# Minibinder variants against a response regulator

The target is a response regulator from Alphaproteobacteria.

Target sequence: MPPNARTKRIFIAEDDRNLLELLTTRLDLAGYATSFGRDGWEALEGIHSTRPAAIVLDVNMPRLDGFGVLRHLRKSPAVSNIPVMMLTARNAPNDIREALALGAKDYLAKPFNDAMLLARVARLLRPRPTAPPIVSNEVLL

Starting binder sequence: ETVDVKLDKDSPFTILSVEIVEAPDGTRPVMIQLKDGGTELVLVVRIDKDDRATDFVVASTPAERDYNEKVTVTLNGTKYLVQFTIPKQ

Co-folded model of the target and the binder:
Amino acid sequence: MPPNARTKRIFIAEDDRNLLELLTTRLDLAGYATSFGRDGWEALEGIHSTRPAAIVLDVNMPRLDGFGVLRHLRKSPAVSNIPVMMLTARNAPNDIREALALGAKDYLAKPFNDAMLLARVARLLRPRPTAPPIVSNEVLL
Amino acid sequence: ETVDVKLDKDSPFTILSVEIVEAPDGTRPVMIQLKDGGTELVLVVRIDKDDRATDFVVASTPAERDYNEKVTVTLNGTKYLVQFTIPKQ
């Protein structure tokens, strides 16, 4: 489906050709427009030029890794507010910690299925967090 | 700042670690690592500047069974109840 004026653009920073194709295909089928970069510097250039609604950012990339991309985005007011979801390796708590410390909004461990990907991207795009199914401190009274 | 995390009495998980991560947006993500056999997960609870739990995120290794979990996070005396499910993969 071609995108329309209200279609959200997702930028994908991913150097693995197969994973990049999976991500673009799944997001396109869900109705998103996509753009991509295959290393951290391509990603920075593309993010600045396309000003996407959200970014899916793999940690492991050549030349500039995902954390390096995050650090650069934070220094640029034009793109610093764009929500970022990190793609992390399984069993990577240290990477999750660093993503949080650098202001990523979400993370998704590899491997993931379509439902996980689409739910996390949808949540990333919300203007403010919805209340999760968390019982607030009101319940504790 | 003090943080404590308690699992429901019937939870199969063991808490491996609890920490508050300083985030640049002023939120206080509480990062909790949990383990049940071969299933390891990271739960992040986002608590905003106004002490409201705004969101949580779960990342796990492939779950070996279905989980339905209740986790109580206490931050600076305020309690937050987080409920989530993880389907077997």

Every structure and binding outcome here is a computed prediction, not a measurement.

## The face around target I96, L100 and Y107

Problem 1. What does P29N, in strand 3 of the binder, do to the starting design?

Solution. With P29N, predicted affinity rises sharply, and this variant becomes the running best. Both proline and asparagine rest against target L100, but the binder shifts and its P24 leaves target G103. The contacts do not explain the gain. Plausibly the strand forms better without proline, which constrains the backbone and lacks an amide hydrogen.

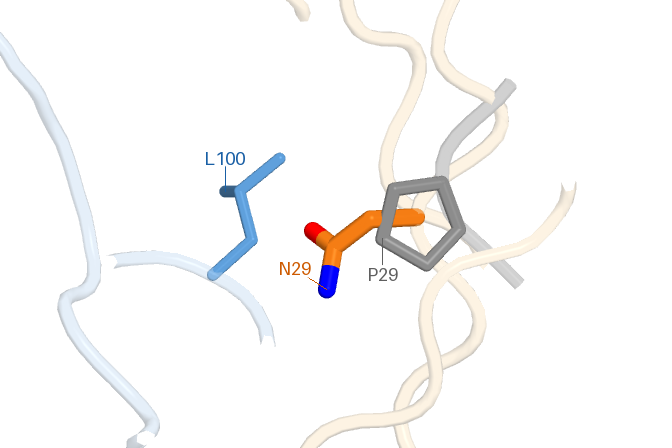
P29N beside target L100, with the old side chain in gray, the new one in orange and the target in blue. Only one of the repeated predictions is pictured each time, with dashes for its possible hydrogen bonds; the text counts only contacts that most of the models share.

Problem 2. How does the binder fare with V21G/V57H, in strands 2 and 5?

Solution. V21G/V57H is far less likely to bind, by the model, and is dropped. In the running best, binder V21 covers target R97, L100 and A101, while binder V57 lies against target D106 and Y107. The variant cannot be placed reliably on the target. Losing nonpolar packing is a likely cause, but neither mutation can be blamed separately.

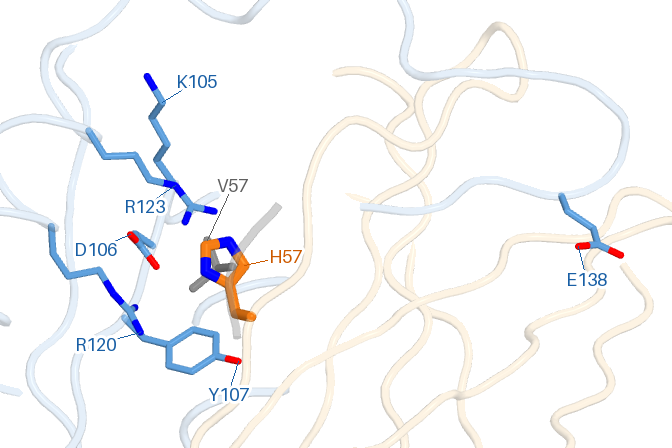
V57H with target K105, D106, Y107, R120, R123 and E138.

Problem 3. What follows from A59L, a larger side chain in binder strand 5?

Solution. A59L leaves predicted affinity about level, so the running best stands. Alanine touches target Y107, whereas leucine reaches target I96 and A109. The binder shifts, gaining contacts with target V139 but losing the backbone hydrogen bond from its V57 to target Y107. These changes may cancel.

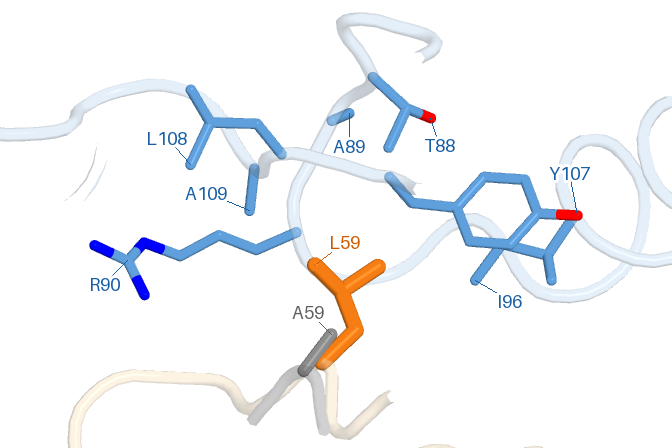
A59L among target residues including I96, Y107, L108 and A109.

Problem 4. What happens when V42E puts a charge in binder strand 4?

Solution. V42E makes the modelled interaction much weaker and is not kept. Valine sits against target I96 and makes a backbone hydrogen bond to target Y107. Glutamate only grazes these residues and target P93, and binder Q33 and A59 lose their packing too. A carboxylate is probably costly to bury on so nonpolar a patch.

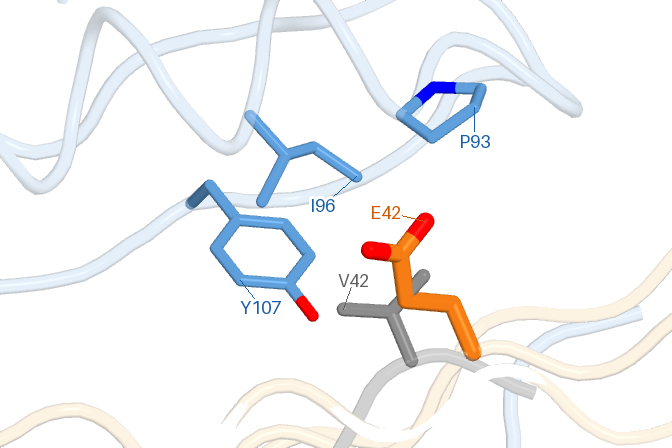
V42E with target P93, I96 and Y107.

Problem 5. How does A23R, in binder strand 2, compare with the running best?

Solution. Predicted affinity falls steeply with A23R, which is discarded. Alanine lies just within reach of target L100, A101 and G103, and with arginine the model finds no dependable arrangement of the complex. The site may lack room for a long, charged side chain.

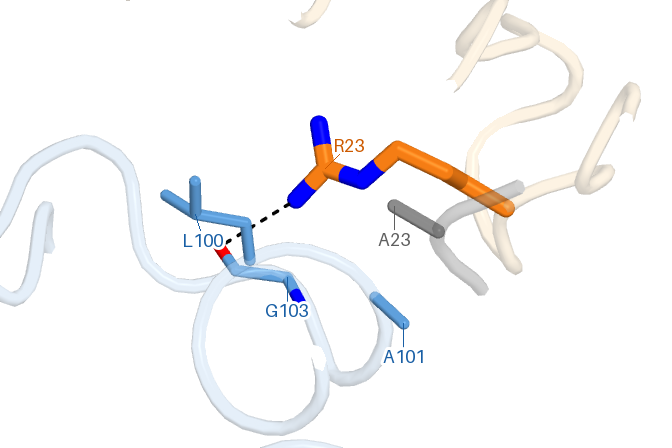
A23R with target L100, A101 and G103.

## Binder strands 4, 5 and 7 and the target's tail

Problem 6. What is the effect of T54L in binder strand 5?

Solution. T54L is computed to be roughly neutral and is not carried forward. Threonine skims target R128 and P129, while leucine settles against that proline. The binder moves, and its D25 forms a salt bridge with target R128. Contacts with this probably flexible tail may be worth little.

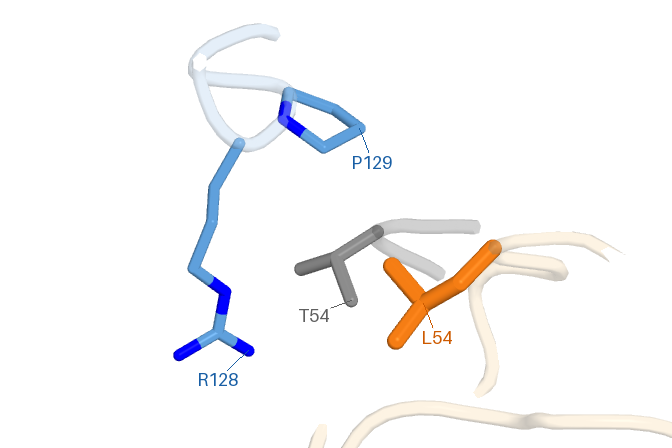
T54L with target R128 and P129.

Problem 7. V44I adds one carbon to a side chain in binder strand 4. What results?

Solution. Predicted affinity decreases with V44I, so valine stays. Both side chains contact target L100 and Y107, but binder V57 loses its backbone hydrogen bond to that tyrosine, and binder P62 leaves target R90. The extra bulk may disturb an already close fit.

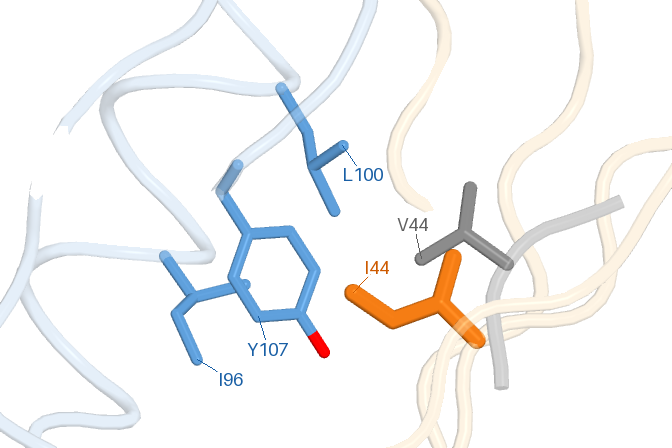
V44I with target I96, L100 and Y107.

Problem 8. What does R46L do, further along the same binder strand?

Solution. R46L is computed to be unfavorable and is set aside. Arginine lies along target K105 and hydrogen bonds to its backbone. Leucine cannot make that bond and instead meets target R128 in a shifted pose. New packing elsewhere apparently fails to replace the polar contact.

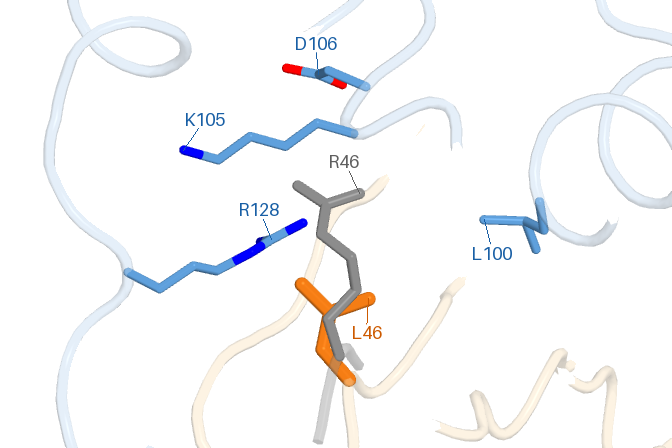
R46L with target L100, K105, D106 and R128.

Problem 9. How does the binder respond to V58L/V82I, in strands 5 and 7?

Solution. The modelled interaction hardly changes with V58L/V82I, and neither mutation is kept. Binder position 58 holds its hydrogen bond to target R120 through the backbone, which either side chain permits. Position 82 goes from no stable contact to merely brushing target L141.

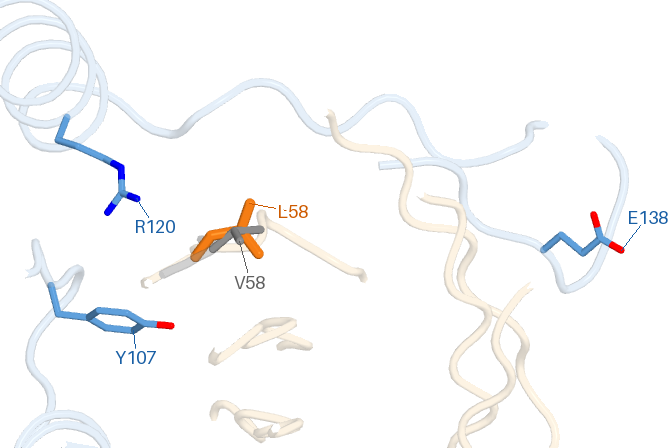
V58L with target Y107, R120 and E138.

Problem 10. What comes of V42I in binder strand 4?

Solution. V42I is about as likely to bind, by the model, as the running best, which stays. Isoleucine keeps target I96 and adds target P93, but the backbone hydrogen bond to target Y107 goes, as does the one from binder V58 to target R120. This looks like an even trade.

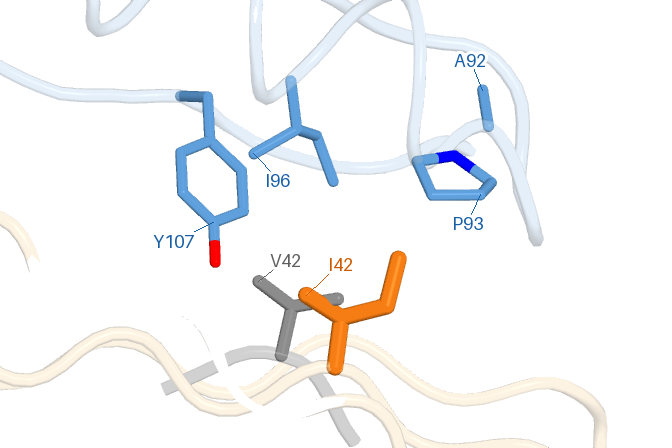
V42I with target A92, P93, I96 and Y107.

Problem 11. What happens with R52L/A53G in binder strand 5?

Solution. Predicted affinity holds roughly steady with R52L/A53G, and the pair is not adopted. Binder position 52 loses a faint contact with target T130, and position 53 gains one with target R128. The pose shifts and binder K79 pairs with the backbone of target N137 and V139, again adding tail contacts without evident benefit.

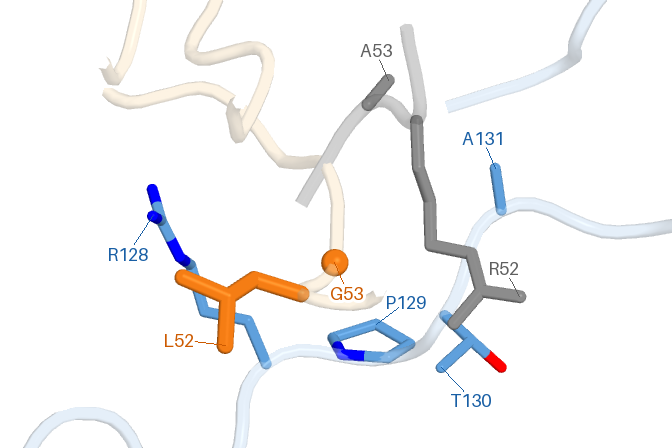
R52L/A53G with target R128, P129, T130 and A131, the old binder overlaid on the new pose.

Problem 12. How does R46Q/A59L, spanning binder strands 4 and 5, compare?

Solution. With R46Q/A59L the modelled interaction gets stronger, and both mutations enter the running best. Glutamine preserves arginine's hydrogen bond to the backbone of target K105. Leucine keeps alanine's contact with target Y107 and adds I96, L108 and A109. As the pose shifts, binder D25 and D55 form salt bridges with target K105 and R128, respectively. A59L alone is neutral in step 3, so the gain may come from R46Q or from the combination.

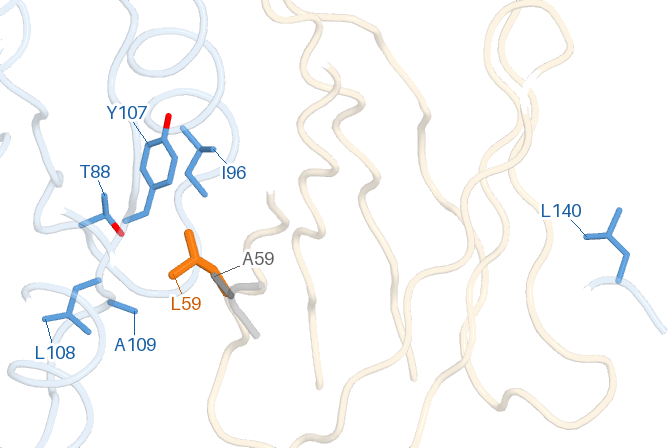
A59L among target residues including I96, Y107, L108 and A109.

Problem 13. What does L81N change in binder strand 7?

Solution. L81N makes little difference to predicted affinity, and leucine remains. Packing against target V139 gives way to contact with target E138 and backbone pairing with target V139 and L141. One way of holding the tail seems as good as the other here.

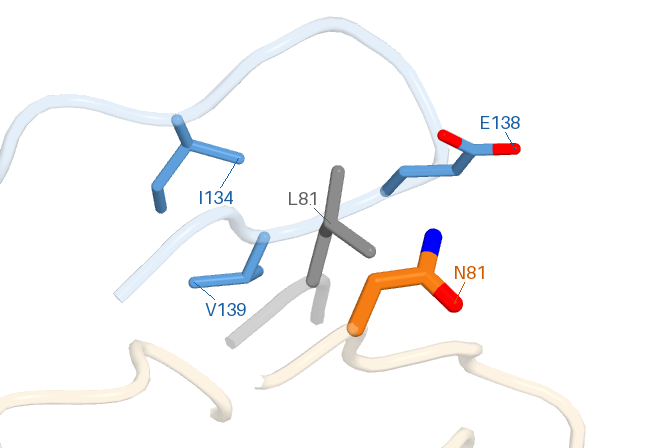
L81N with target I134, E138 and V139.

## The patch at target P93 and the interface edges

Problem 14. What results when V42F brings an aromatic ring to binder strand 4?

Solution. Predicted affinity falls with V42F, so it is dropped. Phenylalanine retains valine's contact with target I96 and adds P93, but binder Q33, L59 and T61 lose target P93, A109 and N91, respectively. Since isoleucine is tolerated, the ring probably exceeds the available space.

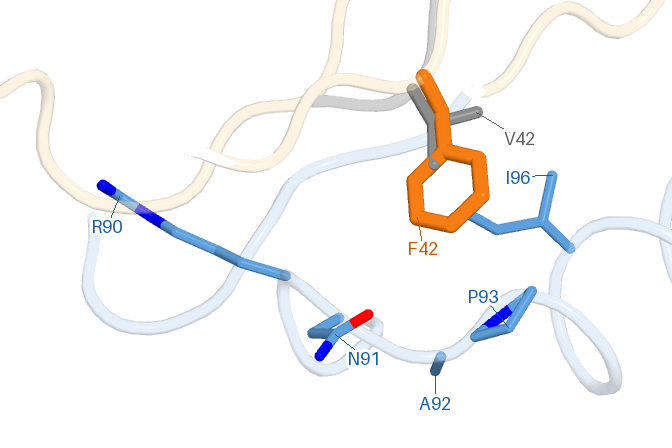
V42F with target R90, N91, A92, P93 and I96.

Problem 15. E40D shortens an acidic side chain in binder strand 4. What follows?

Solution. E40D leaves the modelled interaction much as it was and is not retained. Aspartate keeps glutamate's hydrogen bond to target N91 and also nestles against it, while binder D55 loses its salt bridge with target R128. Either acid appears to serve equally.

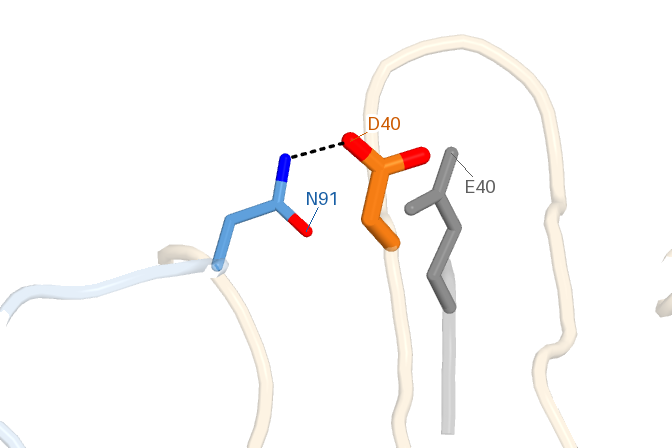
E40D with target N91.

Problem 16. How does Q46W fare in binder strand 4?

Solution. Q46W is less likely to bind, by the model, and glutamine stays. Tryptophan leans on target L100 and K105 but gives up the hydrogen bond to the lysine's backbone, and binder V57 parts from target Y107. Together with step 8, this suggests that the site values a well-placed hydrogen bond donor above nonpolar bulk.

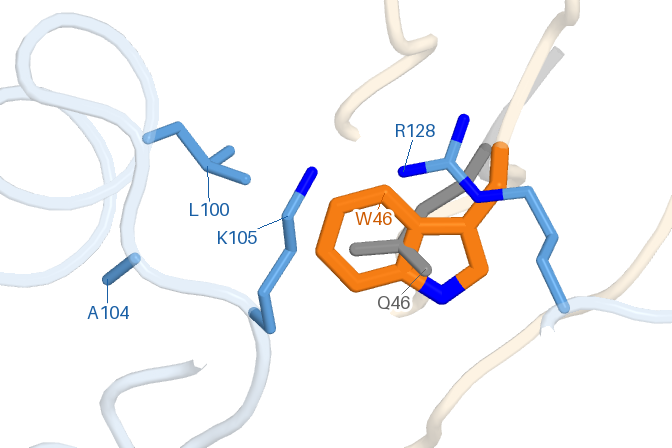
Q46W with target L100, A104, K105 and R128.

Problem 17. What happens when E40S removes a charge from the same binder strand?

Solution. Predicted affinity is essentially unchanged by E40S, and the running best stands. Serine scarcely reaches target N91, and binder L59 loses target L108 and A109. Glutamate's hydrogen bond to that asparagine therefore seems dispensable.

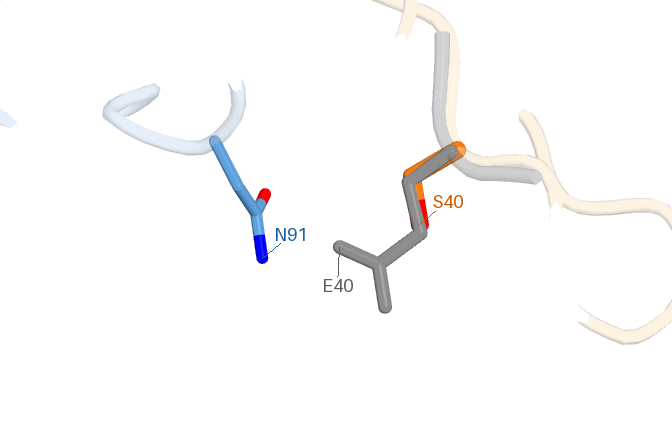
E40S with target N91.

Problem 18. What about E40L, which makes this binder position nonpolar?

Solution. Predicted affinity increases with E40L, which joins the running best. Leucine loses the hydrogen bond to target N91 and has no lasting target contact, so direct packing cannot explain the gain. The effect may come through a shift in pose: binder V21 meets target R97, and binder T27 and Q46 hydrogen bond to target K105 and the A104 backbone, respectively. Binder D55 loses its salt bridges with target R123 and R128.

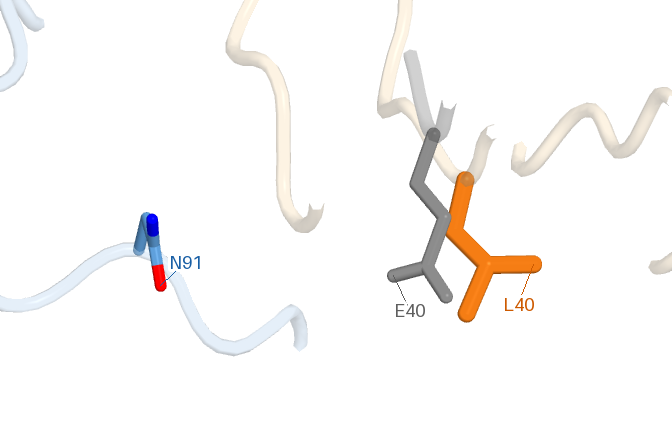
E40L with target N91.

Problem 19. What does L81N do in binder strand 7 with E40L present?

Solution. Here L81N is computed to be unfavorable and is not kept. Leucine has no stable target contact, while asparagine pairs its backbone with that of target V135. Binder D55 gains salt bridges, but the binder's T27 and Q46 hydrogen bonds from step 18 disappear and its V42 leaves target P93. The contrast with step 13 suggests that a mutation's effect depends on the pose it starts from.

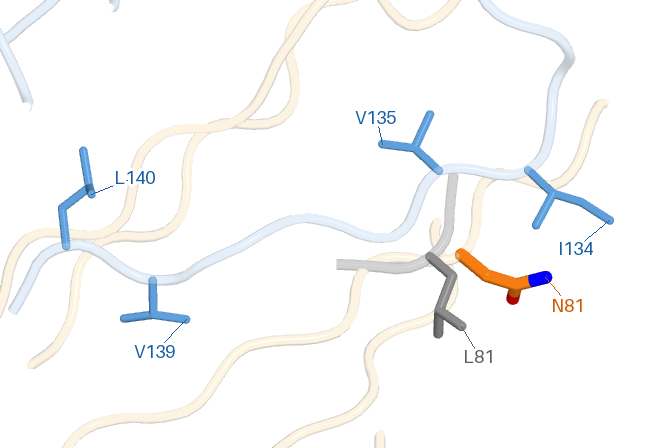
L81N with target I134, V135, V139 and L140.

## The whole interface

The best design in this ranked series carries P29N/E40L/R46Q/A59L, and its predicted affinity is far above that of the start.

Final binder sequence: ETVDVKLDKDSPFTILSVEIVEAPDGTRNVMIQLKDGGTLLVLVVQIDKDDRATDFVVLSTPAERDYNEKVTVTLNGTKYLVQFTIPKQ

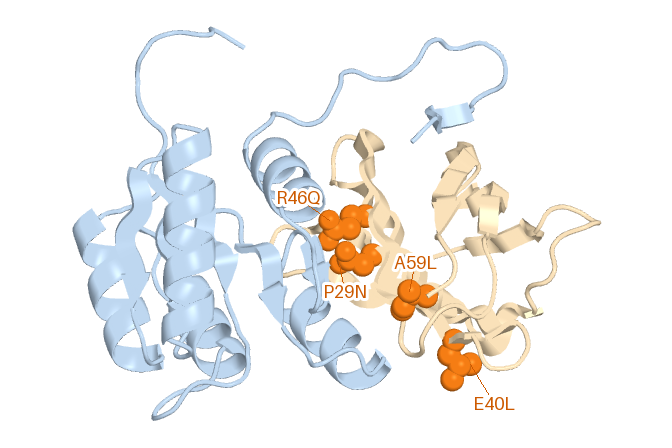
The final complex, with the target in pale blue, the binder in pale orange and the side chains of P29N/E40L/R46Q/A59L as orange spheres.

The predictions favor a binder sheet that lays nonpolar side chains across target P93, I96, L100 and Y107. Binder V21, M31, V42 and V44 supply much of this surface. In the final pose, binder F56 and V58 complete it, while binder L59 meets target N91 through its backbone. Size matters: binder position 42 accepts valine or isoleucine, and position 44 prefers valine.

Around this center, the favored design pairs binder E19, D25 and D48 with target R97, K105 and R128, respectively, although no step tests those acids. It has a polar donor at binder position 46, facing the target backbone at A104 and K105. The model also prefers asparagine to proline at binder position 29 and leucine at position 40, both probably for indirect reasons.

The predictions argue against an acid or an aromatic ring at binder position 42, arginine at 23, leucine or tryptophan at 46, V21G/V57H together, and L81N once E40L is present. Extra contacts with the target's tail bring no consistent predicted gain, so the central packing and the polar contact at binder position 46 deserve priority.